A binder for this site on dynactin subunit 5 faced two chemical tasks: covering nonpolar side chains on the target's strands, and satisfying nearby polar groups that would otherwise bond with water. All structures and effects described here were computed, and none was measured.

Target sequence: MELREINYNKGDYVETASGNKVCRQTVLCGSQNIILQGKVIVQSEAIIRGDLANVRTGRYCIISKEAVIRPPYKKFSKGVAFFPLVMGDHVFVGEGSLVSAGVVGSYVYIGKNCVIGRRCILKDCCVIEDNTVLAPETVVPPFTRYGGSPGMNIGDLPECQADLMVDYTRSYYQHFQPTKII

Starting nanobody: EVQLLESGGGEVQPGGSLRLSCAASGFTLSNYAMSWYRQAPGKQREWVSTIDVLGSTDYAESVKGRFTISRDNAKNTLYLQMSSLRAEDTAVYYCARGRPDIIGANREEGMDVWGQGTLVTVKP

Predicted complex (target, then binder):
């Protein structure tokens, strides 16, 4: 992500009182169950399925184009239950990724076109490479990089990963500005 | 000062119509999810309708097809157009503002500002 301004058409985005920037061409099902803590960006054609269960994000999260945030389910002998999806601060969700985790920590980077299986736990400061498929119930330890299909640990991340994600997401938000009309 | 002031209540015959208004001051109405609630005598306050921050609307089943929530951003005012009124619609109607971090709201716990209410009476 460069430090250049990412100008959006002001008419295409809604700014909420907590500083969230939400594209009008999104699908926010069950919006009463969706909490965006502040300074969150939700880009075009993203889908958040708050109708299934509660979805909560922290601050400075980016939900990229066509990403899908879908609370996980679990099958029981008596039927299916859906569980909340909770996401920490400074999380980046790449374009087209499907997130069905139960918990996404803080300072997590999810690449493009990932499939995060149901009830996965993505701990703080992990990175999921582009095109990764995590099997259901995968636990990604902190400061690890996962990749592939199926997703596997492919290395460790430096201790500065949290600082990198803070800088990246804050810069992304600060440079995500409406086009000036003068 | 953040305030919500309802108006437009009154007496109406069954099958009649009313439009409730909720004038907002001290904040920009369109930055928040906004809701209508009502409380009949002796009953718990119940959710009626919400317009979320994106402008999408939702309604309680008991009023669906008869009530319309809307807002006028230039006037900073929320509306509830009520049609085909019935005796069970008699209540004090409240407008409410959702907390800044919620996108839509249909639970009282999610509301941080309330109006004082306006009475609607549907005479038999």
């Amino acid at each position: 992500m460069e430090l250049r301004e990412i100008n959006y058409n002001k008419g295409d985005y809604v700014e909420t009182a907590s500083g969230n920037k939400v594209c009008r061409q999104t699908v926010l099902c069950g919006s009463q169950n969706i909490i965006l803590q502040g300074k969150v960006i939700v880009q075009s054609e993203a889908i958040i399925r708050g109708d299934l269960a509660n979805v909560r994000t922290g601050r400075y999260c980016i939900i990229s184009k066509e990403a899908v945030i879908r609370p996980p389910y679990k099958k029981f002998s008596k039927g299916v239950a859906f569980f909340p999806l909770v996401m920490g601060d400074h999380v980046f969700v790449g374009e087209g990724s499907l997130v069905s985790a139960g918990v996404v920590g803080s300072y997590v980077y999810i690449g493009k076109n990932c499939v995060i299986g149901r009830r996965c736990i993505l701990k703080d400061c992990c990175v999921i490479e582009d095109n990764t498929v995590l099997a259901p119930e995968t636990v990604v330890p902190p400061f690890t990089r996962y990749g592939g299909s199926p997703g596997m640990n492919i290395g460790d991340l430096p201790e500065c990963q949290a600082d990198l994600m803070v800088d990246y997401t804050r810069s992304y938000y600060q440079h995500f500005q409406p086009t000036k009309i003068i | 000062e953040v305030q919500l002031l309802e108006s437009g209540g009154g007496e109406v015959q069954p099958g009649g119509s009313l439009r409730l208004s909720c004038a907002a001051s001290g904040f920009t109405l369109s930055n928040y999810a906004m809701s209508w609630y009502r409380q009949a005598p002796g009953k718990q306050r119940e959710w009626v309708s919400t317009i979320d921050v994106l402008g999408s609307t939702d309604y309680a089943e008991s009023v669906k097809g008869r009530f319309t929530i809307s807002r006028d951003n230039a006037k900073n005012t929320l509306y509830l157009q009520m049609s085909s009124l019935r005796a069970e619609d008699t209540a004090v109607y409240y407008c409410a503002r959702g907390r800044p971090d919620i996108i839509g709201a249909n639970r009282e716990e999610g509301m941080d500002v309330w109006g004082q209410g306006t009475l609607v009476t549907v005479k038999p």

Numbering runs sequentially along each chain, without an antibody scheme. Initially, the binder's CDR1 loop lay against target Thr16 and Ala17, CDR2 covered target Val14, Val22 and Leu28, and CDR3 made backbone hydrogen bonds to target Ser31, Ile34 and Leu36. Each trial mutated the best design so far, the incumbent, and was compared with it.

## Trial 1: Positions 54, 99 and 102

L54F+R99G+I102E was predicted to weaken binding. In CDR2, Phe54 covered target Val14, Val22 and Leu28, as leucine had. In CDR3, Gly99 gave up a glancing contact with target Ile35, and Glu102 replaced Asp101 against that residue. Setting a carboxylate there may have been costly, but the contacts did not single out a cause. The starting design remained the incumbent.

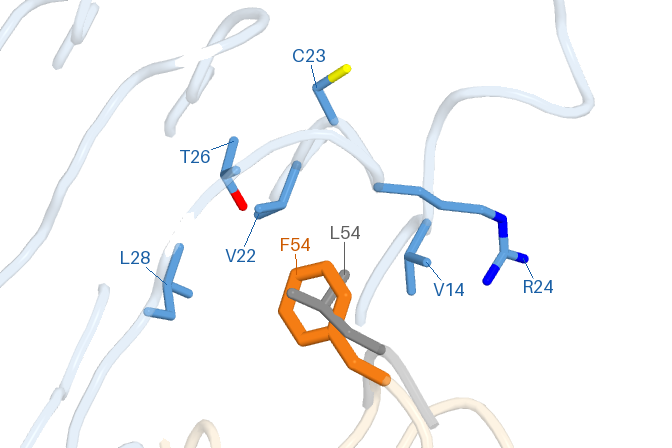
L54F, with the old side chain gray, the new one orange, and target residues including Val14, Val22 and Leu28 blue. Only one of the repeated predictions is pictured each time, with dashes for its possible hydrogen bonds; some don't hold up in repeat predictions, and the text doesn't count them.

## Trial 2: Positions 31, 54 and 106

N31D+L54V+N106D weakened predicted binding greatly and gave no reliable pose. It shortened the leucine covering target Val14, Val22 and Leu28, and introduced charges where neutral amides had met target Thr16, Ala17 and Gln32. Either lost packing or the cost of dehydrating charges could have contributed.

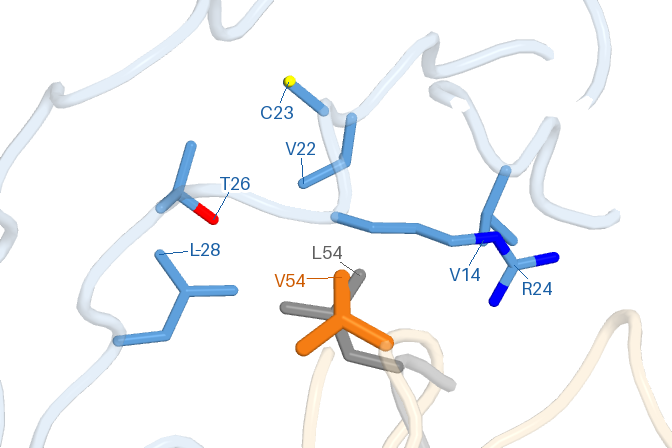
L54V beside target Val14, Val22 and Leu28.

## Trial 3: Positions 103 and 105

With I103Q+A105Y, predicted binding was far weaker, and the binder could not be placed confidently. Binder Ile103 had rested against target Ile34 and Leu36, nonpolar neighbors probably ill suited to glutamine. Tyrosine also added bulk where alanine had only grazed target Gln32.

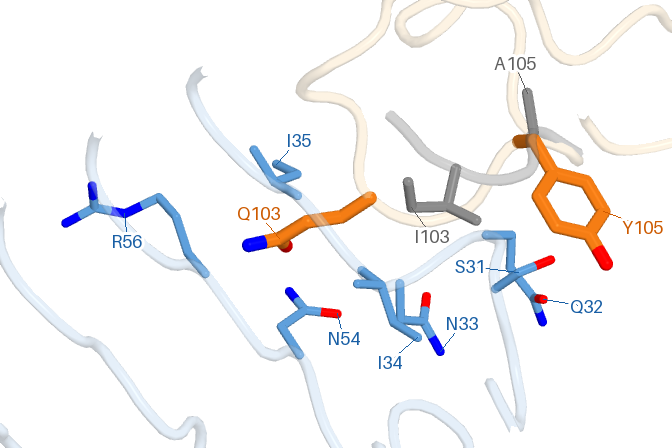
I103Q+A105Y laid onto the incumbent's pose, near target Ser31, Gln32 and Ile34.

## Trial 4: Positions 101 and 103

D101E+I103L was predicted to strengthen binding and became the incumbent. Binder Glu101, one methylene longer, kept the contact with target Ile35 and the backbone bond to Leu36. Binder Leu103 still met target Ile34 and Leu36, though no longer Ser31, while binder Asn31 gained a hydrogen bond to the backbone of target Glu15. Both mutations preserved chemical character, suggesting a refinement of shape.

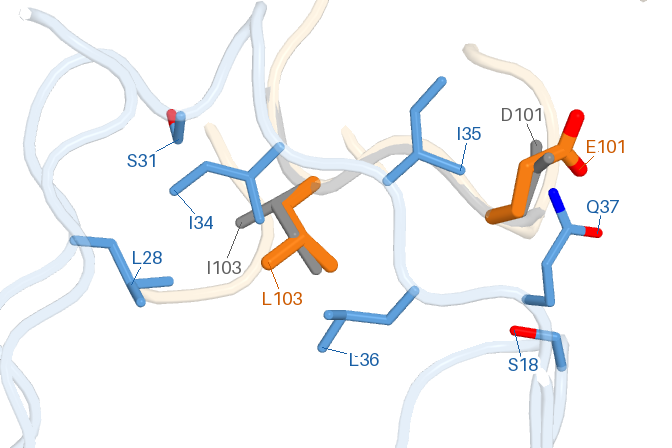
D101E+I103L beside target Ile34, Ile35 and Leu36.

## Trial 5: Positions 31 and 104

N31S+G104N weakened computed binding and was discarded. Binder Ser31 stayed against target Thr16 and Ala17 but lost the bond to Glu15. Binder Asn104 hydrogen-bonded to target Ser31, yet glycine's backbone-to-backbone bond disappeared, as did that between binder Leu103 and target Ile34. Adding a side chain at 104 may have distorted the loop.

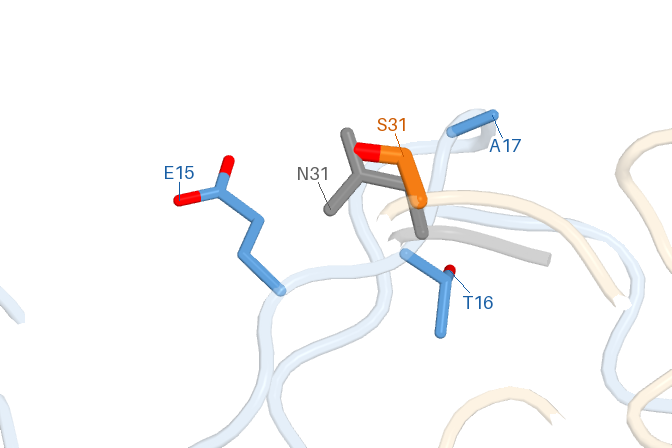
N31S beside target Glu15, Thr16 and Ala17.

## Trial 6: Positions 101 and 104

The prediction for E101K+G104D was much weaker binding, without a dependable pose. The pair reversed the charge beside target Ile35 and replaced the glycine bonded to target Ser31. Glycine adopts backbone angles difficult for other residues, so strain was as plausible a cause as charge.

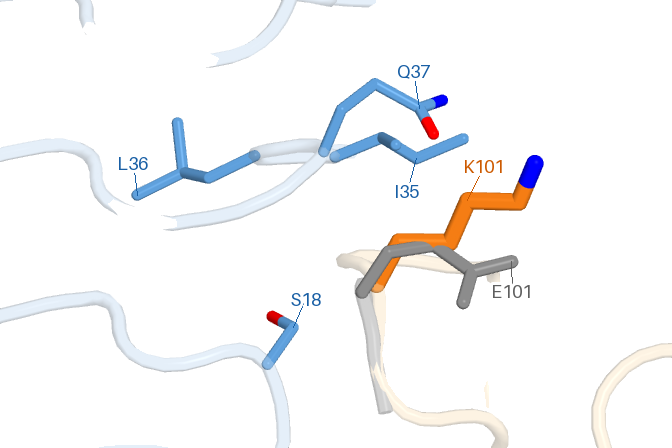
E101K laid onto the incumbent's pose, near target Ile35, Leu36 and Gln37.

## Trial 7: Positions 100 and 101

P100N+E101T was predicted to weaken binding sharply, leaving the pose uncertain. Binder Pro100 had fitted against target Ala17 and Ser18, and its ring may have steadied CDR3. Threonine also removed the charge and reach of binder Glu101 beside target Ile35.

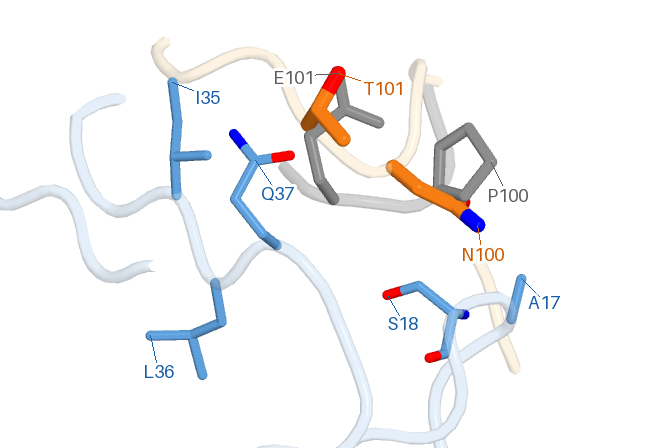
P100N+E101T laid onto the incumbent's pose, near target Ala17, Ser18 and Ile35.

## Trial 8: Positions 53 and 102

V53I+I102A strengthened predicted binding, and both mutations were carried forward. In CDR2, Val53 had touched only target Thr16, whereas the larger isoleucine also reached Val14 and Val22. Binder residue 102 stayed marginal to the interface. Broader hydrophobic packing was a reasonable explanation, although neither mutation was tested alone.

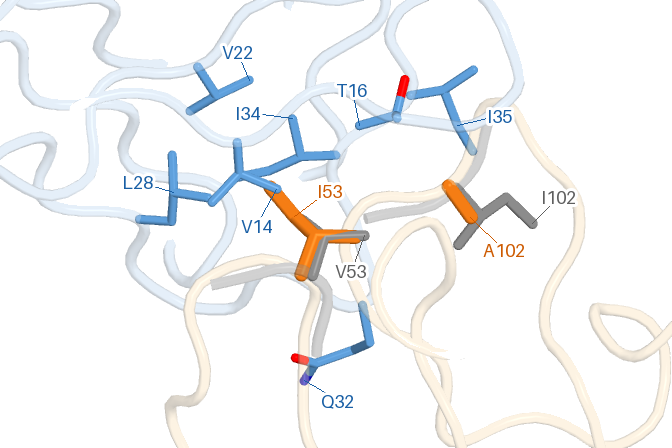
V53I+I102A with target Val14, Thr16, Val22, Ile34 and Ile35.

## Trial 9: Positions 31, 103 and 106

N31S+L103M+N106H was predicted to strengthen binding and replaced the incumbent. Flexible Met103 kept leucine's contacts with target Leu28, Ile34 and Leu36 and added target Ser31. The binder's own Ser31 bonded to the backbone of target Glu15, a link the preceding incumbent lacked, and binder His106 took asparagine's place against target Gln32. Binder Ile53 also reached target Leu28. N31S had now appeared in both a loss and a gain, so its own effect remained unresolved.

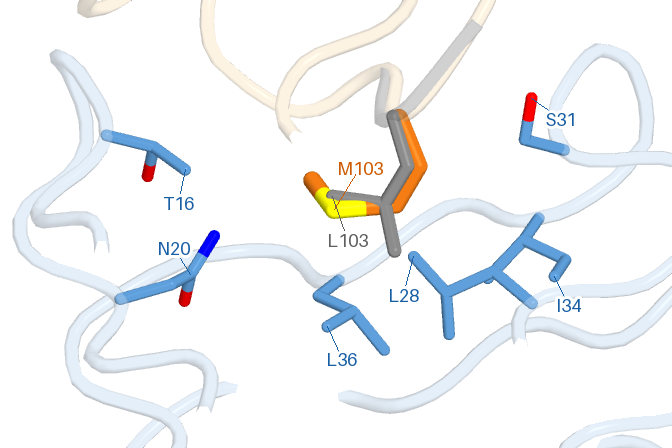
L103M among target Leu28, Ser31, Ile34 and Leu36.

## Trial 10: Positions 53, 101 and 106

I53P+E101G+H106D greatly weakened modelled binding, and no trustworthy pose emerged. Glycine removed the side chain lying on target Ile35 and Gln37, proline constrained CDR2 where isoleucine had met target Thr16, Val22 and Leu28, and aspartate put charge at the position facing target Gln32. Any of these could have mattered.

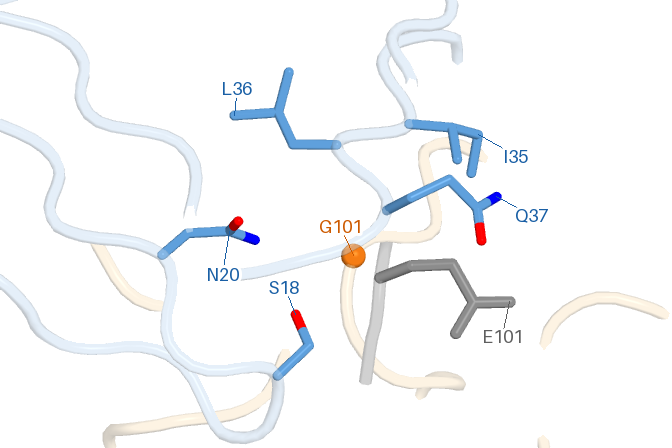
E101G laid onto the incumbent's pose, near target Ile35 and Gln37.

## Trial 11: Positions 101 and 105

Binding was predicted to be far weaker with E101L+A105T, whose placement was uncertain. Binder Ala105 had only brushed target Gln32, while Glu101 had spanned target Ile35 and Gln37. Leucine might suit the former partner but lacked a polar tip for the latter; threonine's branching may also have disturbed the loop.

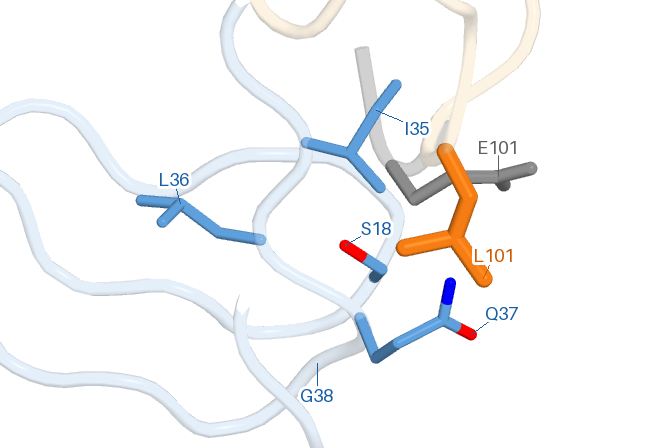
E101L laid onto the incumbent's pose, near target Ser18, Ile35 and Gln37.

## Trial 12: Positions 53 and 101

I53Q+E101F weakened predicted binding severely and yielded no reliable complex. A polar amide replaced the hydrocarbon facing target Val22 and Leu28, and a bulky ring replaced the carboxylate near target Gln37. Both substitutions plausibly mismatched their surroundings.

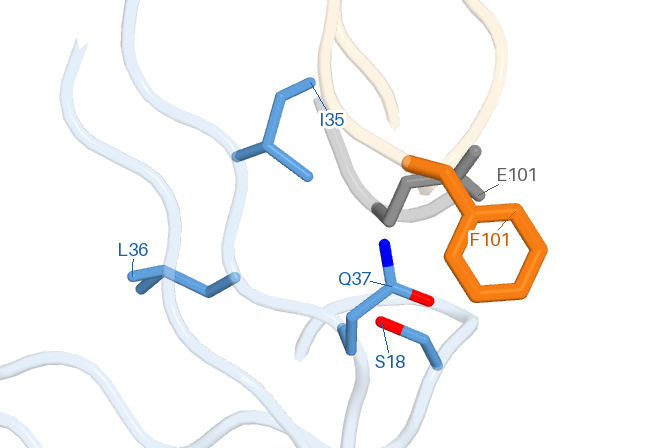
E101F laid onto the incumbent's pose, near target Ile35, Leu36 and Gln37.

## Trial 13: Positions 102 and 104

A102V+G104D was predicted to weaken binding greatly, with the pose unresolved. Binder position 102, at the fringe of target Ile34 and Ile35, had already accommodated isoleucine and alanine. Suspicion therefore fell more on replacing the glycine bonded to target Ser31, though this was not isolated.

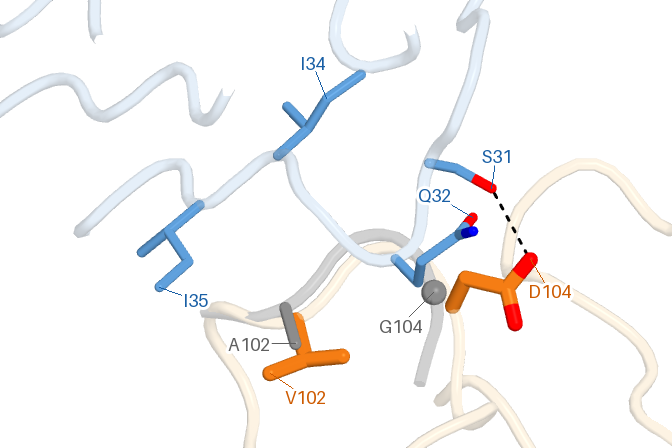
A102V+G104D beside target Ser31, Gln32, Ile34 and Ile35.

## Trial 14: Positions 103 and 104

For M103V+G104S, computed binding was much weaker. The shorter Val103 no longer reached target Leu28, and Ser104 touched target Ser31 and Gln32 without glycine's backbone bond. Binder Ile53 also lost target Val22 and Leu28, suggesting that a disturbance in CDR3 had spread to CDR2.

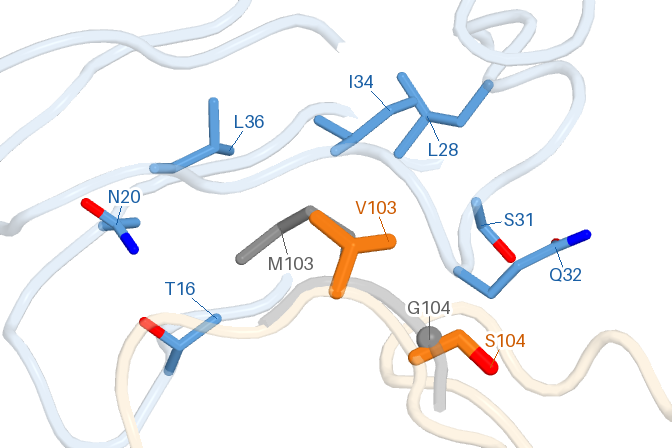
M103V+G104S beside target Leu28, Ser31, Gln32 and Ile34.

## Trial 15: Positions 31 and 103

S31F+M103E was predicted to weaken binding markedly, and no pose was convincing. Glutamate would have carried charge toward target Leu28, Ile34 and Leu36, probably at a high dehydration cost. Phenylalanine lacked the hydroxyl with which serine had bonded to target Glu15.

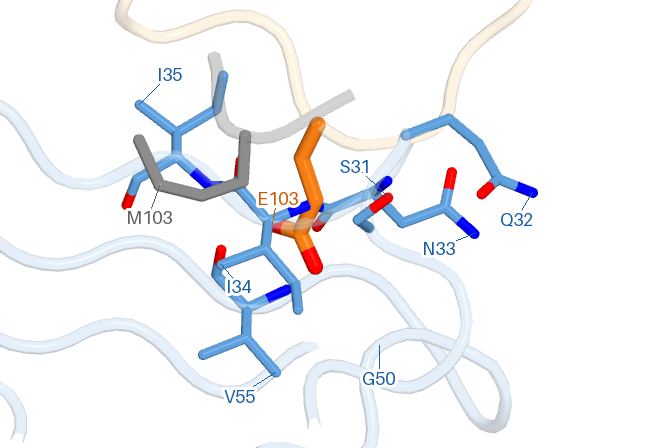
M103E laid onto the incumbent's pose, near target Ser31, Gln32 and Ile34.

## Trial 16: Positions 53 and 103

I53E+M103I left predicted binding far weaker and the pose in doubt. Isoleucine at 103 had fitted against target Ile34 and Leu36 in the starting design, so the likelier problem was a charge at binder position 53, facing target Val22 and Leu28.

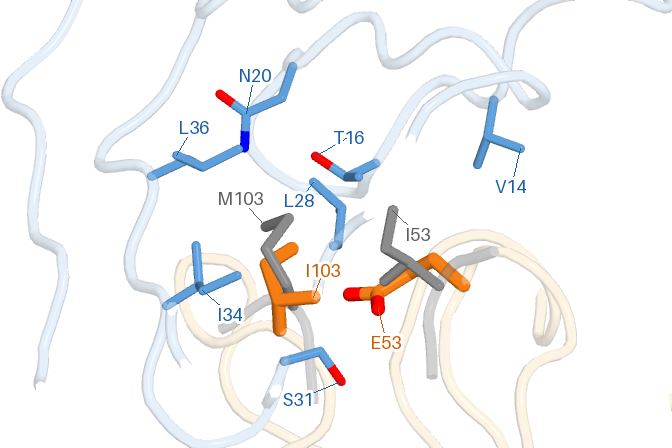
I53E+M103I with target Thr16, Leu28, Ile34 and Leu36.

## The resulting design

The best design came from trial 9 and carried N31S+V53I+D101E+I102A+I103M+N106H. It was predicted to bind far more strongly than the start, with a confidently modelled interface.

Final sequence: EVQLLESGGGEVQPGGSLRLSCAASGFTLSSYAMSWYRQAPGKQREWVSTIDILGSTDYAESVKGRFTISRDNAKNTLYLQMSSLRAEDTAVYYCARGRPEAMGAHREEGMDVWGQGTLVTVKP

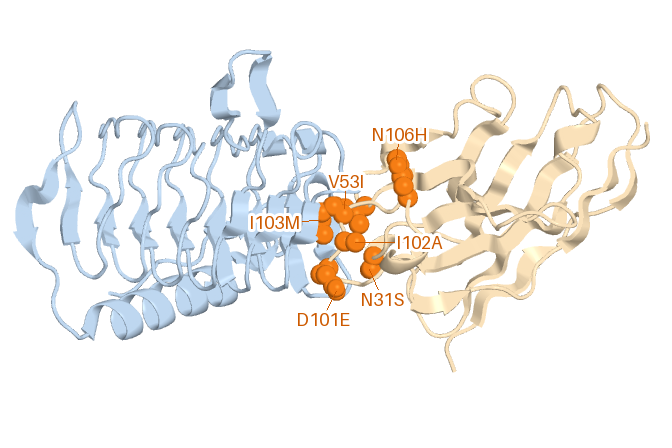
The final complex, with the target pale blue, the binder pale orange and side chains differing from the start as orange spheres.

The predictions favored aliphatic side chains at binder positions 53 and 54, isoleucine and leucine, over target Val14, Val22 and Leu28, and methionine or leucine at 103 against target Ile34 and Leu36. Around this nonpolar core, they favored binder Pro100, Glu101 and Gly104, in a loop hydrogen-bonded through its backbone to target Ser18, Ser31, Ile34 and Leu36. A small polar residue at binder position 31, alanine at 102 and histidine at 106 suited the edges, alongside the unmutated contacts Tyr32 and Asp52.

Designs fared worse with polar or charged residues at 53 or 103, a nonacidic residue at 101, or any replacement tried for Leu54, Pro100 or Gly104. Because mutations always came in groups, these preferences were inferences. Together, the predictions favored modest changes in shape that extended nonpolar packing while preserving the backbone hydrogen bonds.